# Mutating a minibinder against a bacterial PIN domain-containing protein

A lysine stands at the end of a target helix, its long side chain offering both a hydrocarbon stem to pack against and a positive charge to pair with. It belongs to a bacterial PIN domain-containing protein, and the partner considered here is a helical minibinder of 83 residues. All structures and binding changes come from a structure prediction model's assessment of each variant, not from measurement.

Target sequence: MHVLIDTNVVLDVLLNRYPFAHDAITIFKLPESVAYKYISASAVTDIYYIAYRELRDKQKVKDIIIRLLSIIHIADISEEDILFALNSDWNDFEDSVQNAVAESHNFDAIITRNSADFKKSNVNILSPKDFLQFISKN

Starting binder: QDREELERLQRQARIWSEAMRAIRERGVDEDQFREFRYYTLLFLLAGDNPEERRRVVEEYAEKMKGTEAYELTKDYFRELLAQ

Binder helix 1 runs past that lysine, Lys29, and the target's His22 and Asn16. Helix 2 lies over the target's Leu14 and Ile64, a hydrophobic patch bordered by Glu54, Lys60 and Arg67. Every mutation is made in the binder, and each round builds on, and is compared with, the best design so far.

## Round 1: R24Y and L45Q

Arg24 grazes the target's Leu15 and Asn16, while Leu45, on helix 2, nestles among its Ile64, Arg67, Leu68 and Ile71. The double mutant is a far poorer predicted binder and is dropped. The model cannot place it with confidence. A polar amide in a hydrophobic patch is a likely cause, although the tyrosine may contribute.

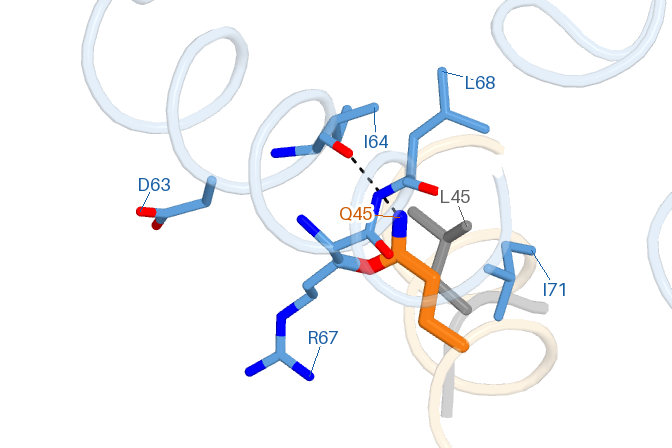
L45Q beside target Ile64, Arg67, Leu68 and Ile71, with the old side chain gray, the new one orange and target residues blue. The close-ups each come from a single predicted structure, whose polar contacts are dashed; only those that persist from model to model count as bonds in the text.

## Round 2: M20D and E35H

Met20, on helix 1, rests against target Asn16, and Glu35, on helix 2, forms a salt bridge with target Lys60. Predicted binding is essentially unchanged, so the starting design stays. Asp20 and His35 each hydrogen-bond to the original partner, which may compensate for what is removed.

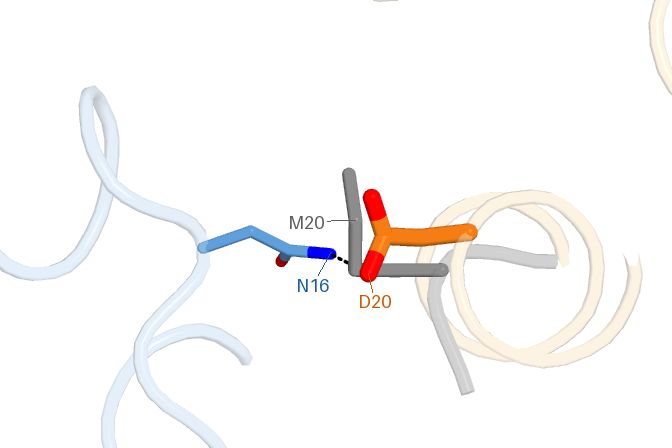
M20D next to target Asn16.

## Round 3: S17Q and L44I

Ser17, on helix 1, touches target Tyr18, and Leu44, on helix 2, lies against target Ile25 and Lys29. Together the mutations are expected to enhance affinity, and both are carried forward. Gln17 still meets Tyr18, while Ile44 keeps Ile25 and leaves Lys29. The contacts offer no clear explanation, and neither mutation can be credited alone.

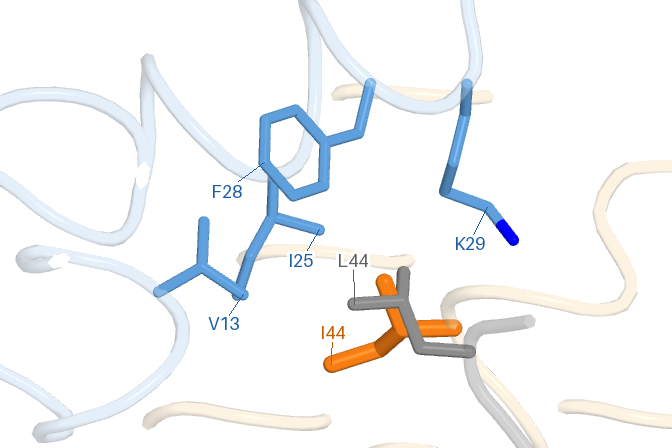
L44I with target Val13, Ile25, Phe28 and Lys29.

## Round 4: E35Y

Tyrosine replaces the glutamate paired with target Lys60. Predicted binding is reduced, and Glu35 stays. Tyr35 merely leans on the lysine, and binder Arg37 loses its hydrogen bond to the backbone of target Leu14. Since a hydrogen-bonding histidine is tolerated in round 2, this position probably benefits from a polar interaction with Lys60, charged or not.

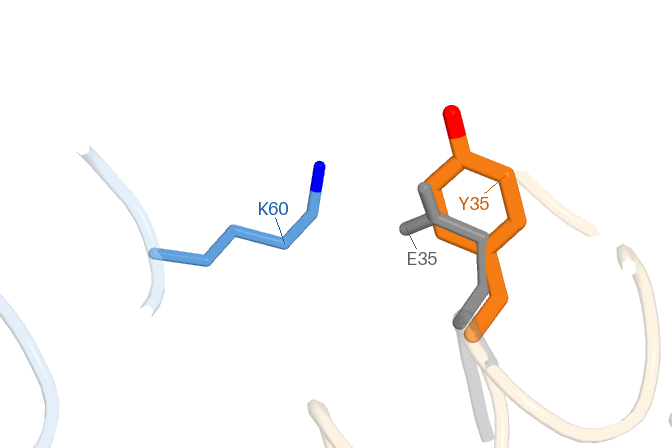
E35Y next to target Lys60.

## Round 5: R53W

Arg53, on helix 3, has no consistent target contact in the best design so far. Tryptophan is predicted to be tolerated, without an advantage, and is not kept. It only brushes target Lys29, so its large ring probably buries little surface.

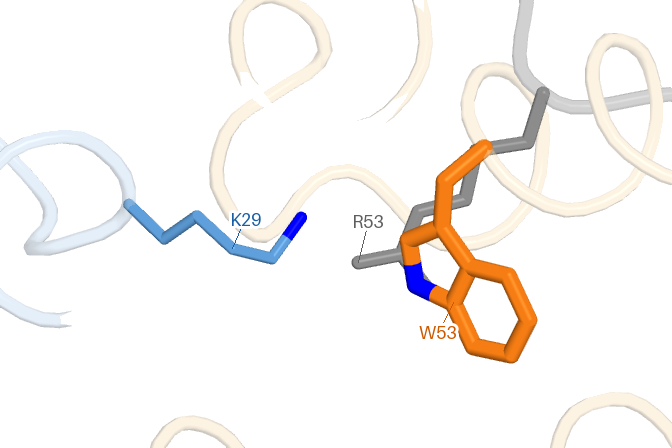
R53W near target Lys29.

## Round 6: L41R and G47N

Leu41, on helix 2, sits against the target's Val13, Leu14 and Ile64, while Gly47, in the following loop, just reaches its Lys29. By the model, this variant is far less likely to bind, and it is discarded. Arg41 forms a salt bridge with target Glu54 and a hydrogen bond to the Leu14 backbone, and Asn47 meets target Ile71. The new polar bonds probably cannot repay the lost packing against Val13 and Ile64, though removing a flexible glycine may also cost something.

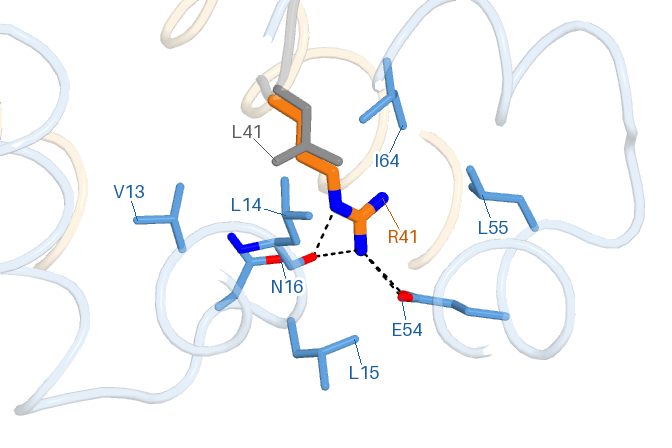
L41R among target Val13, Leu14, Glu54 and Ile64.

## Round 7: Q1M

The binder's N-terminal Gln1 makes no lasting contact with the target. The methionine variant is a better predicted binder and becomes the best design so far. Met1 lies against the target's Leu30, Val34 and Ile135, with a hydrogen bond between its backbone and that of Ile135. Methionine suits such a nonpolar surface, but the gain need not come from that packing alone, since contacts also form elsewhere, including binder Ile44 with target Val13.

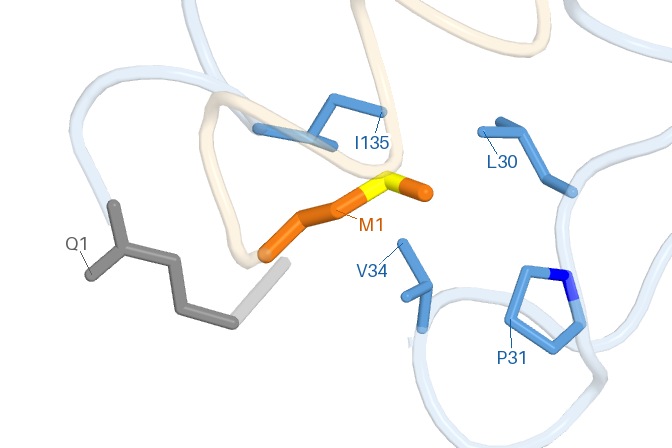
Q1M with target Leu30, Pro31, Val34 and Ile135, the old binder laid onto the new pose.

## Round 8: L6K and F33Y

Leu6, on helix 1, contacts target Ser136, and Phe33, on helix 2, skims target Glu54. The pair is predicted to be damaging and is left behind. Neither new side chain holds a target contact, and binder Met1 loses target Leu30 and Val34. Lys6 may unsettle the nearby N-terminus, but its effect cannot be separated from that of Tyr33.

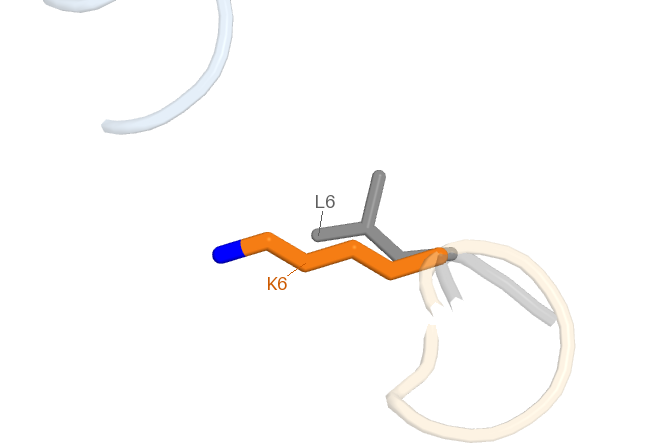
L6K, with the old binder laid onto the new pose and no target residue close enough to draw.

## Round 9: L9P

Leu9 lies within helix 1, against the target's Lys29 and Leu30. Proline is expected to reduce affinity, so leucine remains. Pro9 touches target Thr26 and Lys29 but not Leu30, and binder Met1 and Gln10 lose backbone hydrogen bonds to the target. Lacking the amide hydrogen that a helix needs, proline plausibly distorts this stretch.

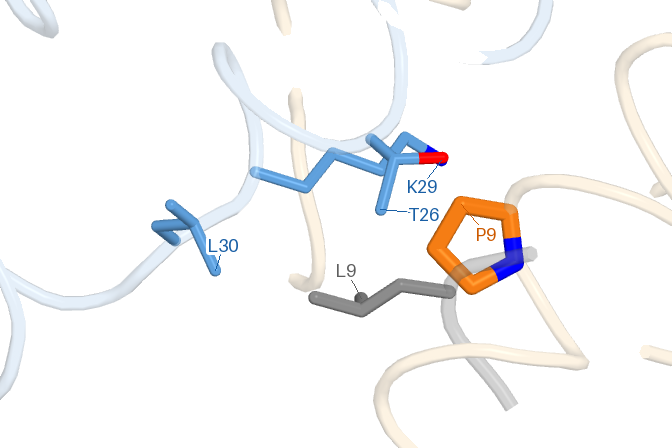
L9P with target Thr26, Lys29 and Leu30.

## Round 10: R24V

Arg24, on helix 1, now donates a hydrogen bond to the backbone of target Leu15. With valine, predicted binding is about the same, and the mutation is not adopted. Val24 finds no regular partner, suggesting that the bond is dispensable. This also points toward L45Q as the problem in round 1, although valine cannot stand in for a bulky tyrosine.

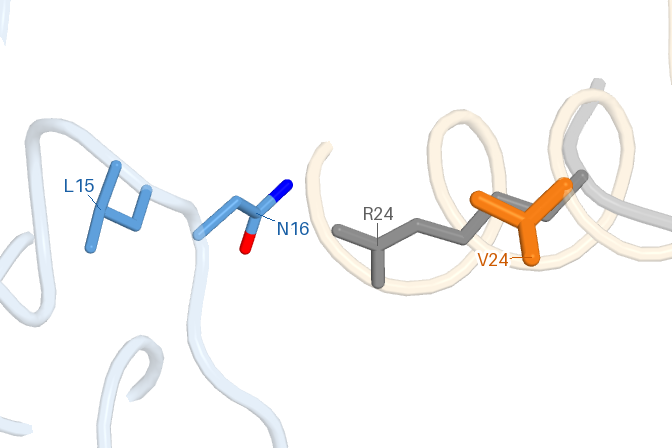
R24V near target Leu15 and Asn16.

## Round 11: E52R

This mutation reverses the charge of Glu52, on helix 3, which forms a salt bridge with target Arg67. The variant is about as likely to bind, by the model, and Glu52 is retained. Arg52 puts a positive charge near Arg67, but water and side-chain flexibility may soften both attraction and repulsion here.

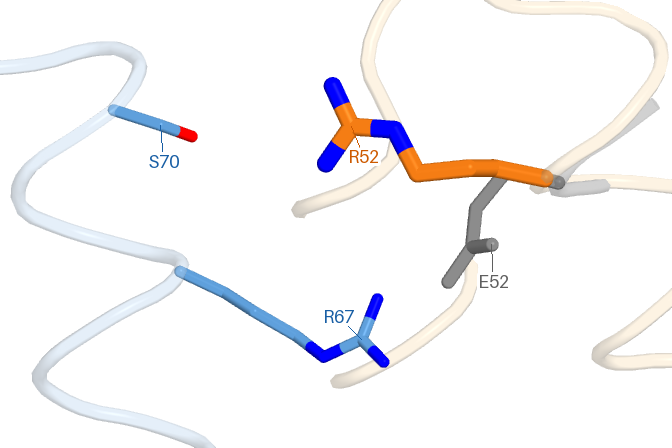
E52R with target Arg67 and Ser70.

## Round 12: R14Y

Arg14, on helix 1, leans on target His22. No real change in affinity is expected from tyrosine, so arginine stays. Tyr14 makes only glancing contact with the histidine, which suggests that this packing contributes little.

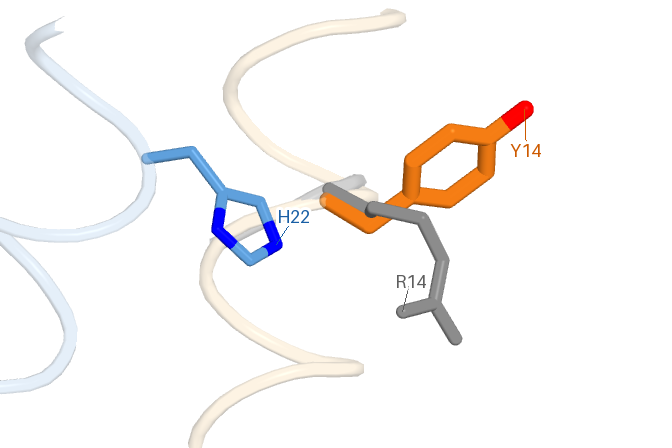
R14Y next to target His22.

## Round 13: Q12L and A13F

On helix 1, Gln12 contacts target Lys29, and Ala13 fits against target His22 and Ile25. Predicted binding is greatly reduced, and both mutations are rejected. Leu12 loses touch with the target, while Phe13 meets its Tyr18, Ala21 and His22 but not Ile25. Binder Met1 and Leu6 also lose contacts. A ring in space suited to a methyl group may displace the helix, though Q12L could share the blame.

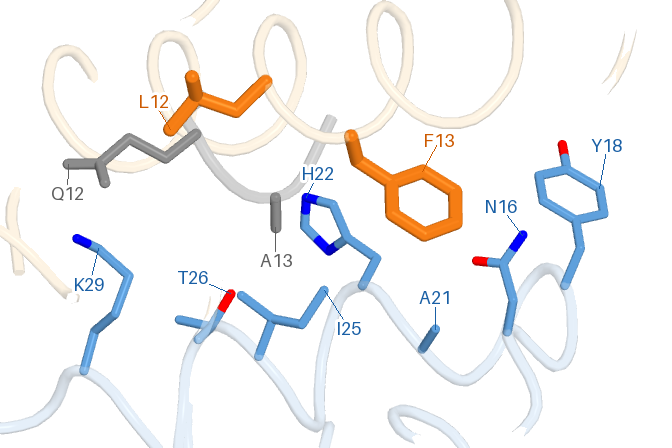
A13F and Q12L with target Tyr18, Ala21, His22, Ile25 and Lys29.

## Round 14: M20Y

Met20 still rests on Asn16, in a target loop. Tyrosine is predicted to be advantageous and is carried forward. Tyr20 touches the same asparagine. A flat ring can lie well against an amide, but with no new partner, the contacts do not explain the gain.

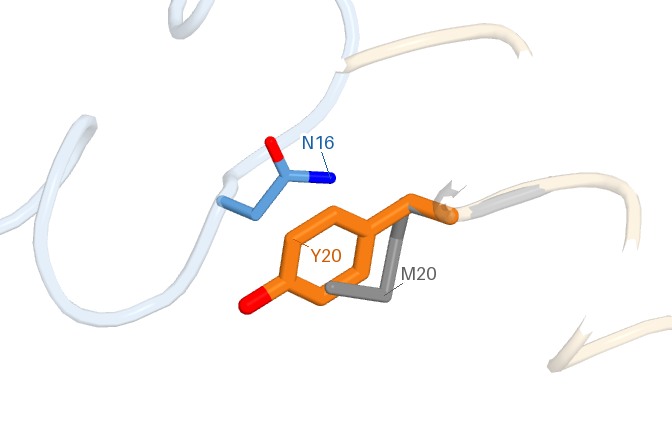
M20Y next to target Asn16.

## Round 15: L42Y

Leu42, on helix 2, spans the target's Ile64 and Arg67. The tyrosine variant is a comparable predicted binder and is not kept. Tyr42 holds only Arg67, and binder Tyr38 loses its hydrogen bond to target Asp63. A new bond from the binder's Ile44 backbone to target Lys29 may offset these losses.

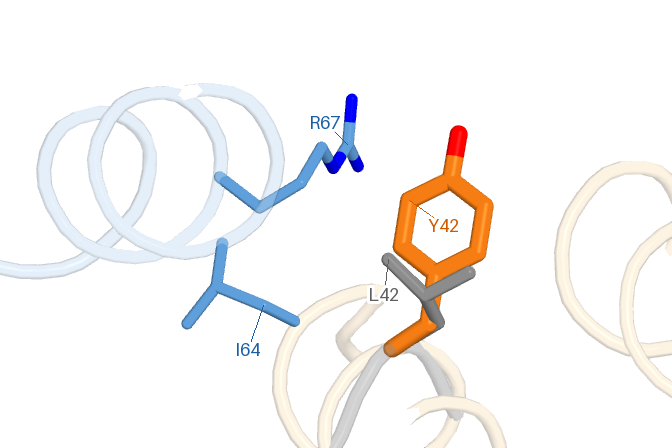
L42Y with target Ile64 and Arg67.

## Round 16: W16L and R53E

Trp16, on helix 1, lies against target Ile25, while Arg53 has no settled partner on the target. Predicted binding is improved, and both mutations are kept. Leu16 scarcely reaches Ile25, but Glu53 forms a salt bridge with target Lys29, which also hydrogen-bonds to the backbone of binder Phe43. Charge pairing would explain why uncharged tryptophan brings nothing in round 5, although W16L is never tested alone.

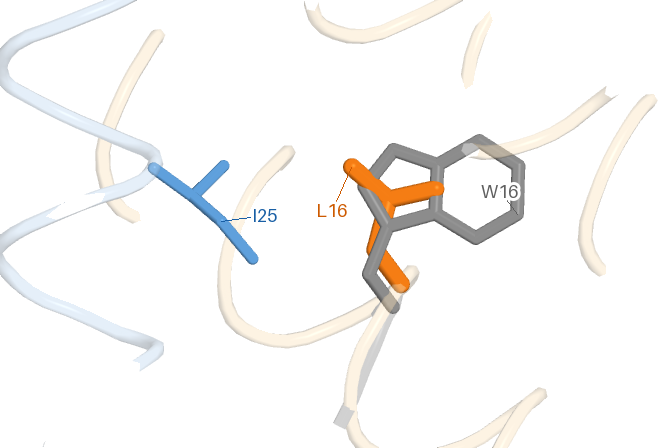
W16L next to target Ile25.

## Round 17: M1S and R14K

Met1 now covers the target's Leu30, Pro31, Val34 and Ile135 and makes backbone hydrogen bonds with its Ile135 and Asn138. Arg14 lightly touches target His22. The pair is predicted to be tolerated but brings no gain, so neither is adopted. Lys14 behaves much like arginine, whereas Ser1 keeps none of the methionine's contacts. Why this costs so little is unexplained, and it cautions against treating Met1 as an essential anchor.

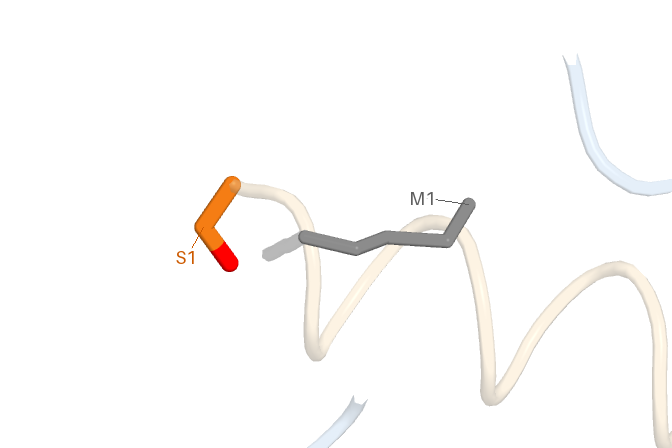
M1S, with the old binder laid onto the new pose and no target residue near enough to draw.

## Round 18: Y20E and E68P

Tyr20 lies on target Asn16, while Glu68, on helix 4, has no stable target contact. Expected affinity hardly moves, and the best design so far stands. Glu20 touches Asn16 and hydrogen-bonds to it, perhaps making up for the missing ring. Pro68 remains off the interface, which may be why it is tolerated when Pro9 is not.

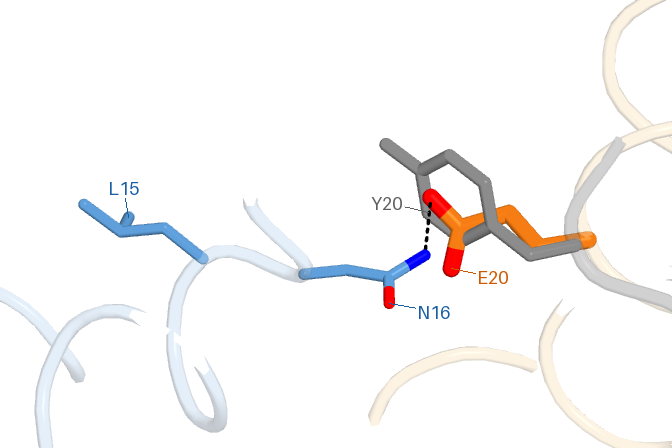
Y20E with target Leu15 and Asn16.

## Round 19: Y20W

A larger aromatic residue replaces Tyr20 against target Asn16. Predicted binding is effectively unchanged, and tyrosine stays. Trp20 meets the same asparagine, so the extra ring area apparently adds little.

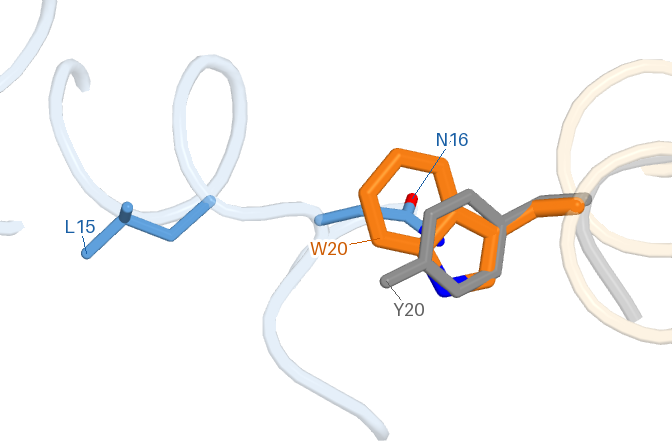
Y20W with target Leu15 and Asn16.

## The combined design: Q1M, W16L, S17Q, M20Y, L44I and R53E

The best design overall comes from round 16. It is a far better predicted binder than the start, and its interface is modelled with confidence.

Final binder: MDREELERLQRQARILQEAYRAIRERGVDEDQFREFRYYTLLFILAGDNPEEERRVVEEYAEKMKGTEAYELTKDYFRELLAQ

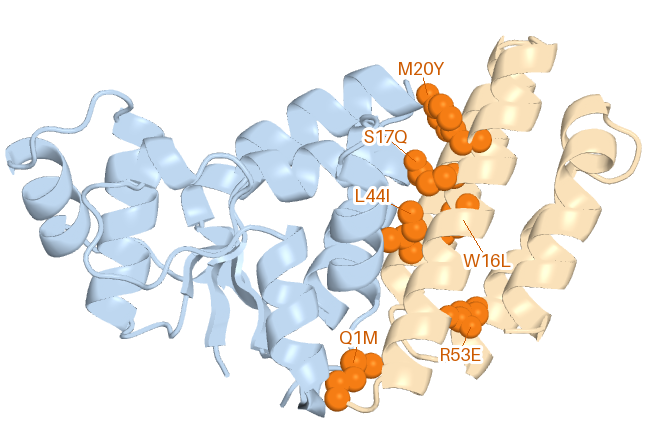
The whole final complex, with the target pale blue, the binder pale orange and side chains that differ from the start as orange spheres.

## What this target wants from a binder

The predictions favor a hydrophobic face on helix 2, with binder Leu41, Ile44 and Leu45 covering the target's Val13, Leu14, Ile25, Phe28, Ile64 and Leu68. On helix 1 they favor leucines at positions 6 and 9 and a small residue at 13. Polar side chains at 41 or 45, lysine at 6 and bulk at 13 are best avoided, though each is tested only alongside another mutation. Proline at 9 is disfavored on its own.

Around this core, the model prefers a polar partner for target Lys60 at binder position 35, and it favors Glu53, facing target Lys29, in combination with Leu16. Binder Arg37 and Tyr38 bond to target Glu54 and Asp63 respectively, but their importance is untested. Tyrosine is preferred to methionine at position 20, and methionine to glutamine at position 1, yet neither appears uniquely required. Binder positions 14, 24, 42 and 52 each accept a quite different side chain with little change in predicted binding.